# Designing a minibinder around W31 of a DUF4258 protein

W31, a tryptophan in an exposed target loop, is the most distinctive feature of this site. It sits between G30 and Y32, with H29 just before them. Beside this loop lie strand residues including V26, V27 and D28, and a helical face carrying W39, H42, Y43, E46, C47, D50 and R54. The site therefore offers aromatic surface, a greasy patch and charges of both signs.

The target is a DUF4258 domain-containing protein from Lentzea, and its sequence is: MDHLHRIEYRRRKPSGALDLELVEEVVDHGWYIRKGEEWRRHYTLECAHDFLSRTETKAGTFAVSVWRDGVRVCTVAMEWSPTKG

The binder is a 71-residue minibinder, and its starting sequence is: DFLRRARALFPAPRRPPGLDDAVVDRIIRLIAAGDSAAALRLFRQRARGGKASSVDVYNFRQYVREIRRLQ

Everything reported below, structures and binding changes alike, was computed rather than measured: likely, but unverified.

In the starting model, the binder's F10, R14, F43, N59, F60 and Y63 all gathered on W31. R44 paired with D50, while S53, S54 and V55 ran along the strand and the nearby helix. Each step below was compared with the template, meaning the best design so far.

## The aromatic surface at W31

The first edit was Y63K, in the binder's helix 4. Y63 had rested its ring on W31. Re: Y63K on this binder, the prediction was looser binding than the template's, so Y63 stayed. The model could not place the variant reliably, leaving no contacts to read for K63. A plausible reason is that lysine has no aromatic ring to set against the tryptophan.

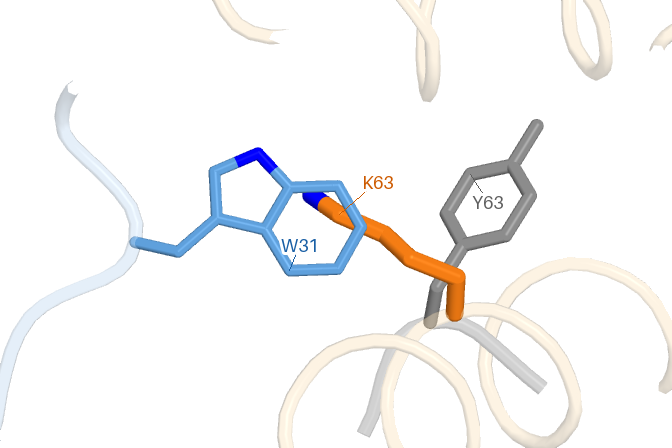
Y63K beside target residue W31, with the old side chain in gray, the new one in orange and the target in blue. Throughout, dashed lines are the polar contacts of just the one model drawn; the text follows the consensus of the predictions, so the two can differ.

The next step, F10Y, changed a loop residue that also lay against W31. Bottom line on F10Y: predicted binding was about the same, and the template was kept. Y10 held no lasting contact, and the model also lost R14's hydrogen bond to the backbone of G30 and F60's packing on W31. Tyrosine keeps the aromatic ring, which may be why the swap was tolerated, though the contacts do not explain why those losses cost so little.

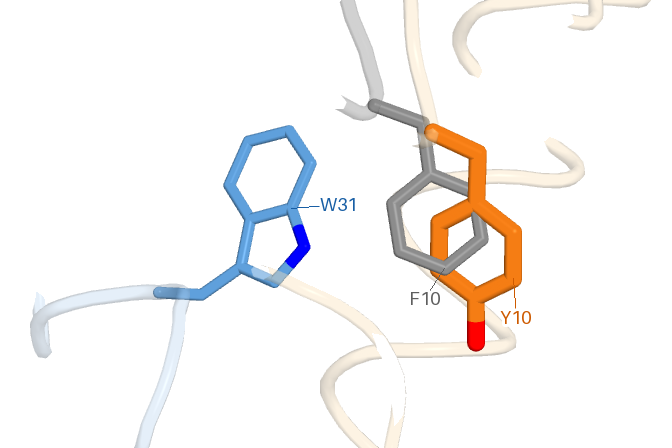
F10Y in the binder's loop, drawn with target residue W31.

## The charges at D50 and R54

R44H came next, in helix 3. R44 formed a salt bridge with D50 while sitting near the like-charged R54. Applied to this binder, R44H was predicted to be detrimental to binding, and R44 was retained. The variant's placement was too uncertain to show what H44 touched. Histidine is at most partly charged at neutral pH, so it was probably a weaker partner for D50.

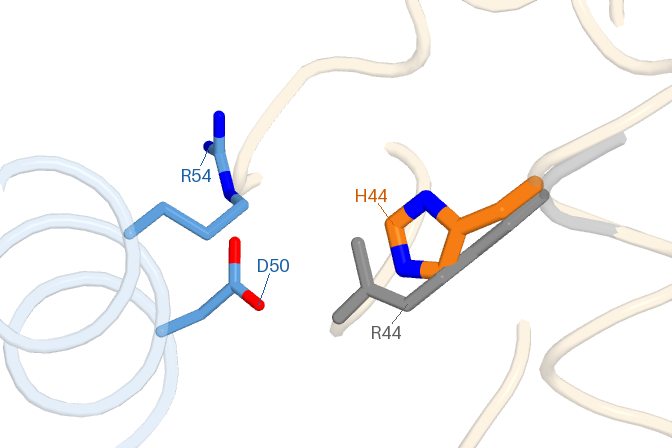
R44H in helix 3, drawn with target residues D50 and R54.

## The central face of helix 4

The following step combined F10Y, V55N and N59F. F10 packed on W31; V55 packed on H5, V26, D28 and Y43; N59 hydrogen-bonded to D28 and also touched W31. The triple variant showed improved predicted binding and became the template. N55 now hydrogen-bonded to D28 and Y43 while still packing on V26 and D28, and F59 packed on W31. Y10 again had no steady contact, and F60, Q62 and Y63 lost theirs with the W31–Y32 loop. The polar reach of N55 may have helped, but no single edit can be credited.

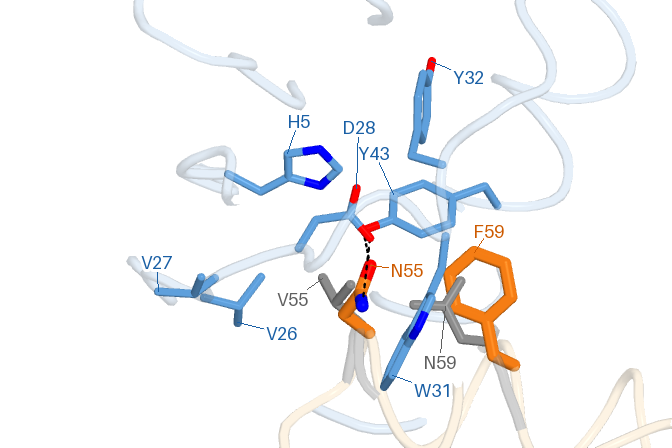
V55N and N59F in helix 4, drawn with target residues H5, V26, V27, D28, W31, Y32 and Y43.

From that template, N55V and F59E were tried together. They replaced the asparagine bonded to D28 and Y43 and the phenylalanine resting on W31. Re: this pair, the model expected much looser binding, and neither edit was carried forward. It gave no dependable position for either new side chain. Losing a hydrogen-bonding group and an aromatic ring at once is a reasonable explanation, but the two effects cannot be separated.

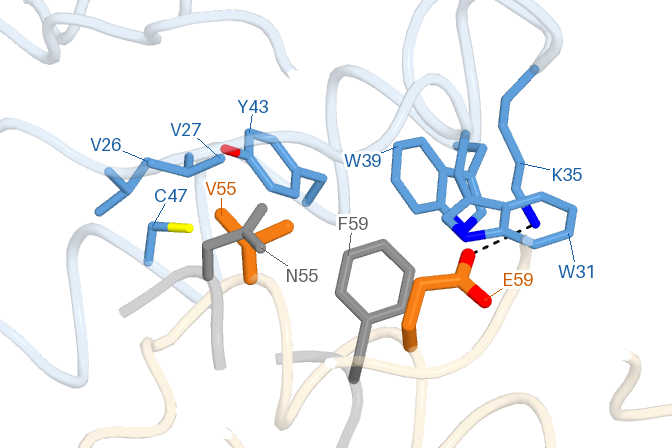
N55V and F59E in helix 4, drawn with target residues V26, V27, W31, K35, W39, Y43 and C47.

Y58K changed the neighboring tyrosine, which packed on W39, H42, Y43 and E46 and hydrogen-bonded to W39 and H42. Bottom line on Y58K: much poorer predicted binding, so Y58 remained. No trustworthy arrangement emerged for K58. Lysine could not replace the tyrosine's ring among these aromatic neighbors, which probably mattered.

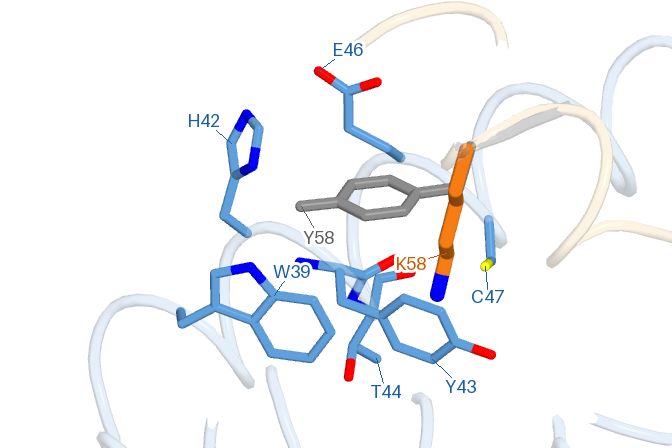
Y58K laid onto the earlier design's pose, drawn with target residues W39, H42, Y43, T44, E46 and C47.

F59H then altered the ring that lay on W31. Applied to this binder, F59H was predicted to be beneficial, and it entered the template. H59 hydrogen-bonded to D28 and packed on Y32 instead of W31. Histidine is both aromatic and polar, so it could offer D28 an interaction that phenylalanine could not.

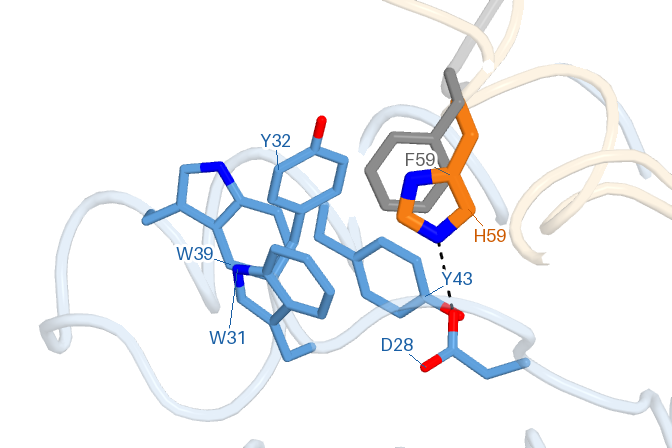
F59H in helix 4, drawn with target residues D28, W31, Y32, W39 and Y43.

## Testing the charge, the ring and the loop

R44V returned to the arginine paired with D50. The R44V variant showed reduced predicted binding, and the arginine stayed. V44 made no steady contact and the binder shifted on the target. A52 gained a backbone hydrogen bond to R54, but R48 lost its hydrogen bond to H29, and Y58 lost its contacts with W39. Valine carries no charge, so it could not pair with D50.

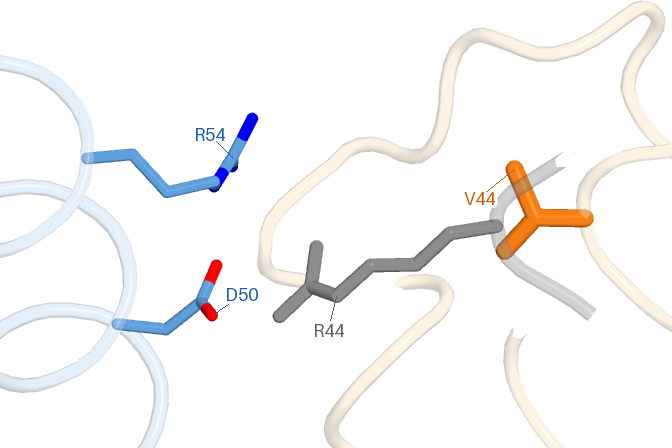
R44V in helix 3, drawn with target residues D50 and R54.

H59L tested the new histidine, which bonded to D28 and packed on Y32. Re: H59L, the prediction was looser binding than the template's, and H59 was kept. L59 packed on W31 but lost the link to D28. Leucine's side chain cannot hydrogen-bond, and contact with W31 apparently did not make up for that.

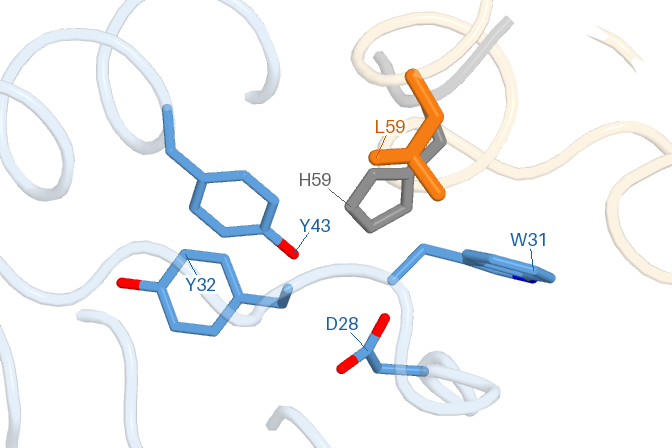
H59L in helix 4, drawn with target residues D28, W31, Y32 and Y43.

The next step joined R15F, R44H and Y58E. R15 had no steady contact, R44 paired with D50, and Y58 hydrogen-bonded to W39 and packed on W39, Y43 and E46. Bottom line on the trio: much poorer predicted binding, with none of it adopted. The new contacts could not be read with any confidence. Removing the tyrosine's ring may have contributed, but the step does not apportion the blame.

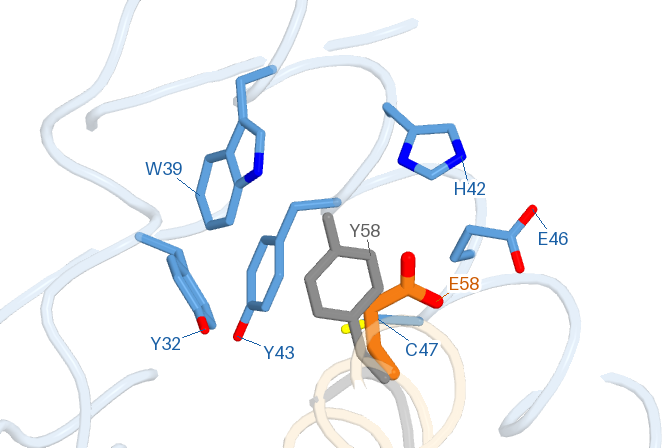
Y58E laid onto the earlier design's pose, drawn with target residues Y32, W39, H42, Y43, E46 and C47.

R15S and R48Y were then paired. R15 again touched nothing steadily, while R48 hydrogen-bonded to H29. Applied to this binder, the pair was predicted to be detrimental, and both arginines stayed. S15 made no lasting contact; Y48 packed on H29 without the hydrogen bond. Q62 gained packing on Y32, yet Y58 lost its contacts with W39. Those losses may explain the result, though the edits were not tested apart.

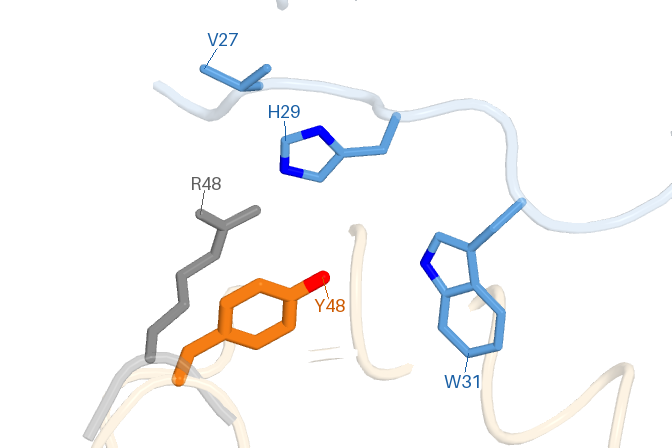
R48Y in the binder's loop, drawn with target residues V27, H29 and W31.

## Where the loop enters helix 4

S53R changed a small loop residue packed on V26. The S53R variant showed strongly reduced predicted binding, and S53 stayed. The model offered no reliable position for R53. A long, charged side chain was probably a poor match for a place where a small serine sat against greasy valine.

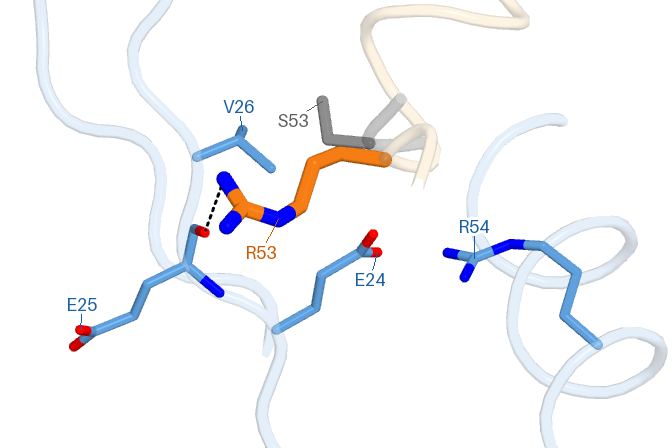
S53R at the start of helix 4, drawn with target residues E24, E25, V26 and R54.

A52L enlarged the preceding residue, which only grazed R54. Re: A52L, looser binding was predicted, and the alanine was kept. L52 also did no more than graze R54. The added bulk bought no new contact, but the contacts do not show why it did harm.

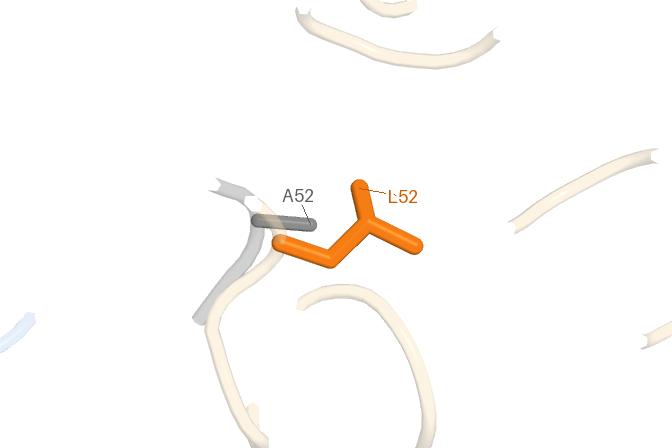
A52L in the binder's loop, with no target residue close enough to be drawn.

Y58P and R61Q came together. Y58 held its hydrogen bond to W39 and its packing on W39, Y43 and E46; R61 came only marginally near E46. Bottom line on the pair: much poorer predicted binding, and the template was unchanged. Neither new residue could be placed securely. Proline lacks the tyrosine's ring and tends to disrupt helices, a likely problem here, though R61Q's share is unknown.

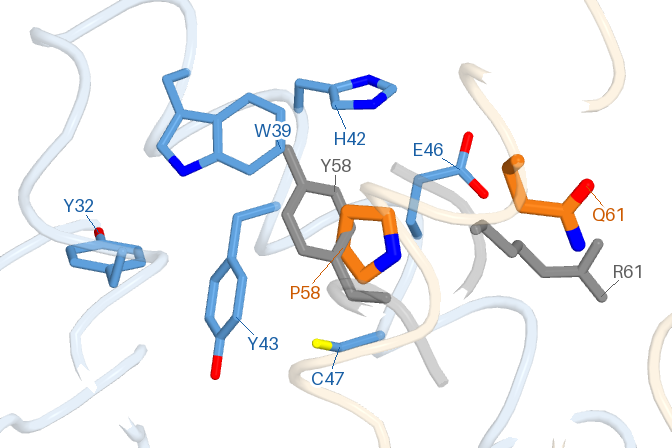
Y58P and R61Q in helix 4, drawn with target residues Y32, W39, H42, Y43, E46 and C47.

A52D, V57R and H59V followed as a set. A52 grazed R54, V57 packed on D50, and H59 joined D28 and Y32. Applied to this binder, the set was predicted to be strongly detrimental and was dropped. D52 formed a salt bridge with R54 and R57 formed one with D50, but R44 lost its own bridge to D50. V59 packed on W31, and N55 lost its bond to D28. Y10, P16 and R48 gained contacts in the W31 loop and strand. New charge pairs evidently did not offset the whole change, perhaps because they displaced existing ones.

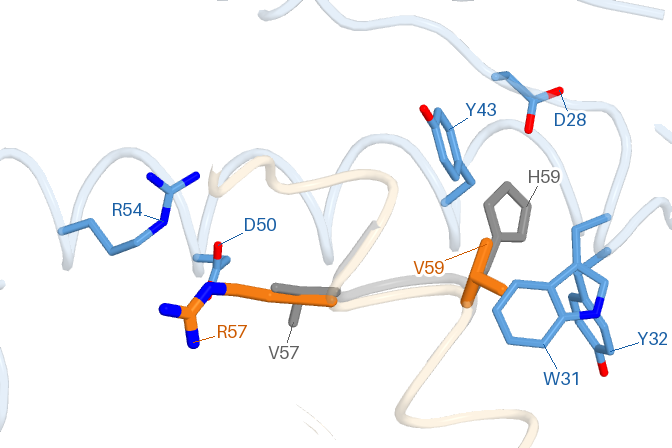
H59V and V57R in helix 4, drawn with target residues D28, W31, Y32, Y43, D50 and R54.

## The far end of helix 4

Y63W and E66L were introduced together. In this template neither Y63 nor E66 held a steady contact, unlike in the starting model. The double variant showed improved predicted binding and became the template. W63 and L66 made no lasting contact either, and Y58 lost its hydrogen bond to W39. The contacts do not explain the gain, and it cannot be assigned to one edit.

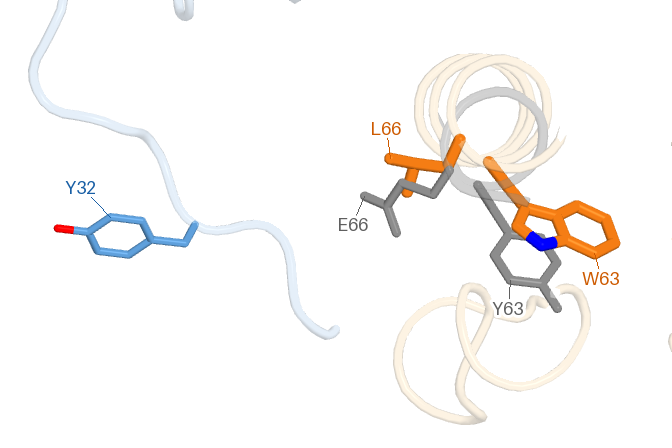
E66L and Y63W in helix 4, drawn with target residue Y32.

Q62E changed a residue that skimmed W39 and H42. Re: Q62E, tighter binding than the template's was predicted, and the edit was carried forward. E62 stayed only marginally near H42, and R65 lost a salt bridge with E46. Elsewhere, Y10 packed on W31, R14's backbone hydrogen-bonded to W31, and R48's side chain bonded to the backbone of V27. Those gains may account for the result, but how the edit produced them is unclear.

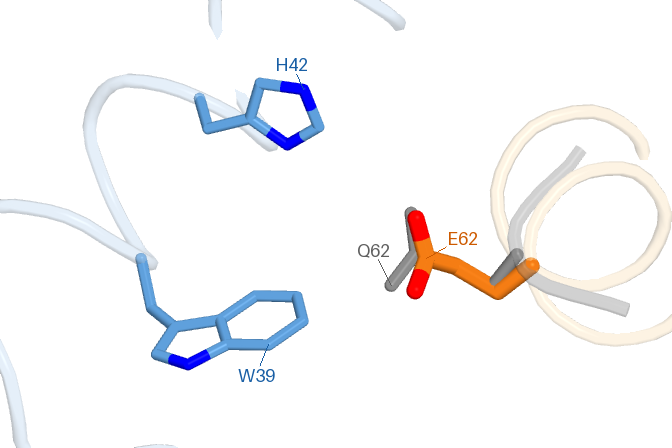
Q62E in helix 4, drawn with target residues W39 and H42.

## The finished design

The last template was the best design overall, with predicted binding far better than the start's. It carried F10Y, V55N, N59H, Q62E, Y63W and E66L: DFLRRARALYPAPRRPPGLDDAVVDRIIRLIAAGDSAAALRLFRQRARGGKASSNDVYHFREWVRLIRRLQ

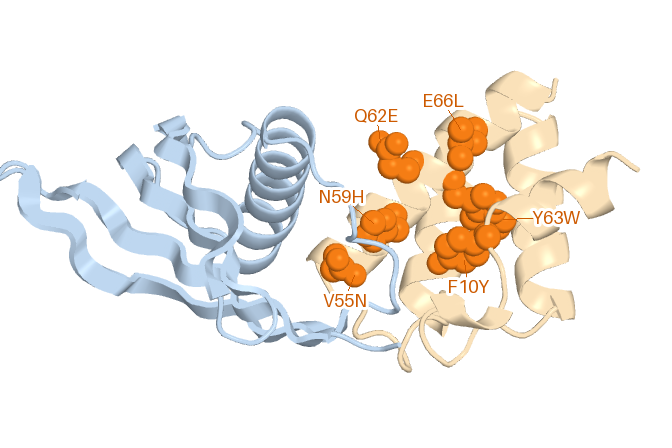
The whole final complex, with the target in pale blue, the binder in pale orange and the side chains changed from the start as orange spheres.

## What this target wants from a binder

The predictions favor a binder that covers W31 with aromatic and loop contacts while holding D28, Y43 and D50 with polar or charged groups. At 10, phenylalanine and tyrosine were nearly equivalent. At 59, histidine was favored over phenylalanine and leucine in single edits; in the final model it packed on W31.

Position 58 needs its tyrosine, set among W39, H42, Y43 and E46: lysine alone was strongly disfavored, and glutamate and proline appeared only in poor combinations. Position 55 seems to suit asparagine, which reaches D28 and Y43, though it was never isolated. Arginine at 44 is well supported, since both histidine and valine weakened predicted binding. R48 looks worth keeping for H29 and V27, with the doubt that its only replacement came with R15S.

Keep 52 and 53 small, and avoid a long charged chain at 53. Glutamate at 62 was favored by itself; tryptophan at 63 and leucine at 66 were favored only as a pair. Extra charge pairs near D50 and R54 deserve caution, because the one set that added them fared badly.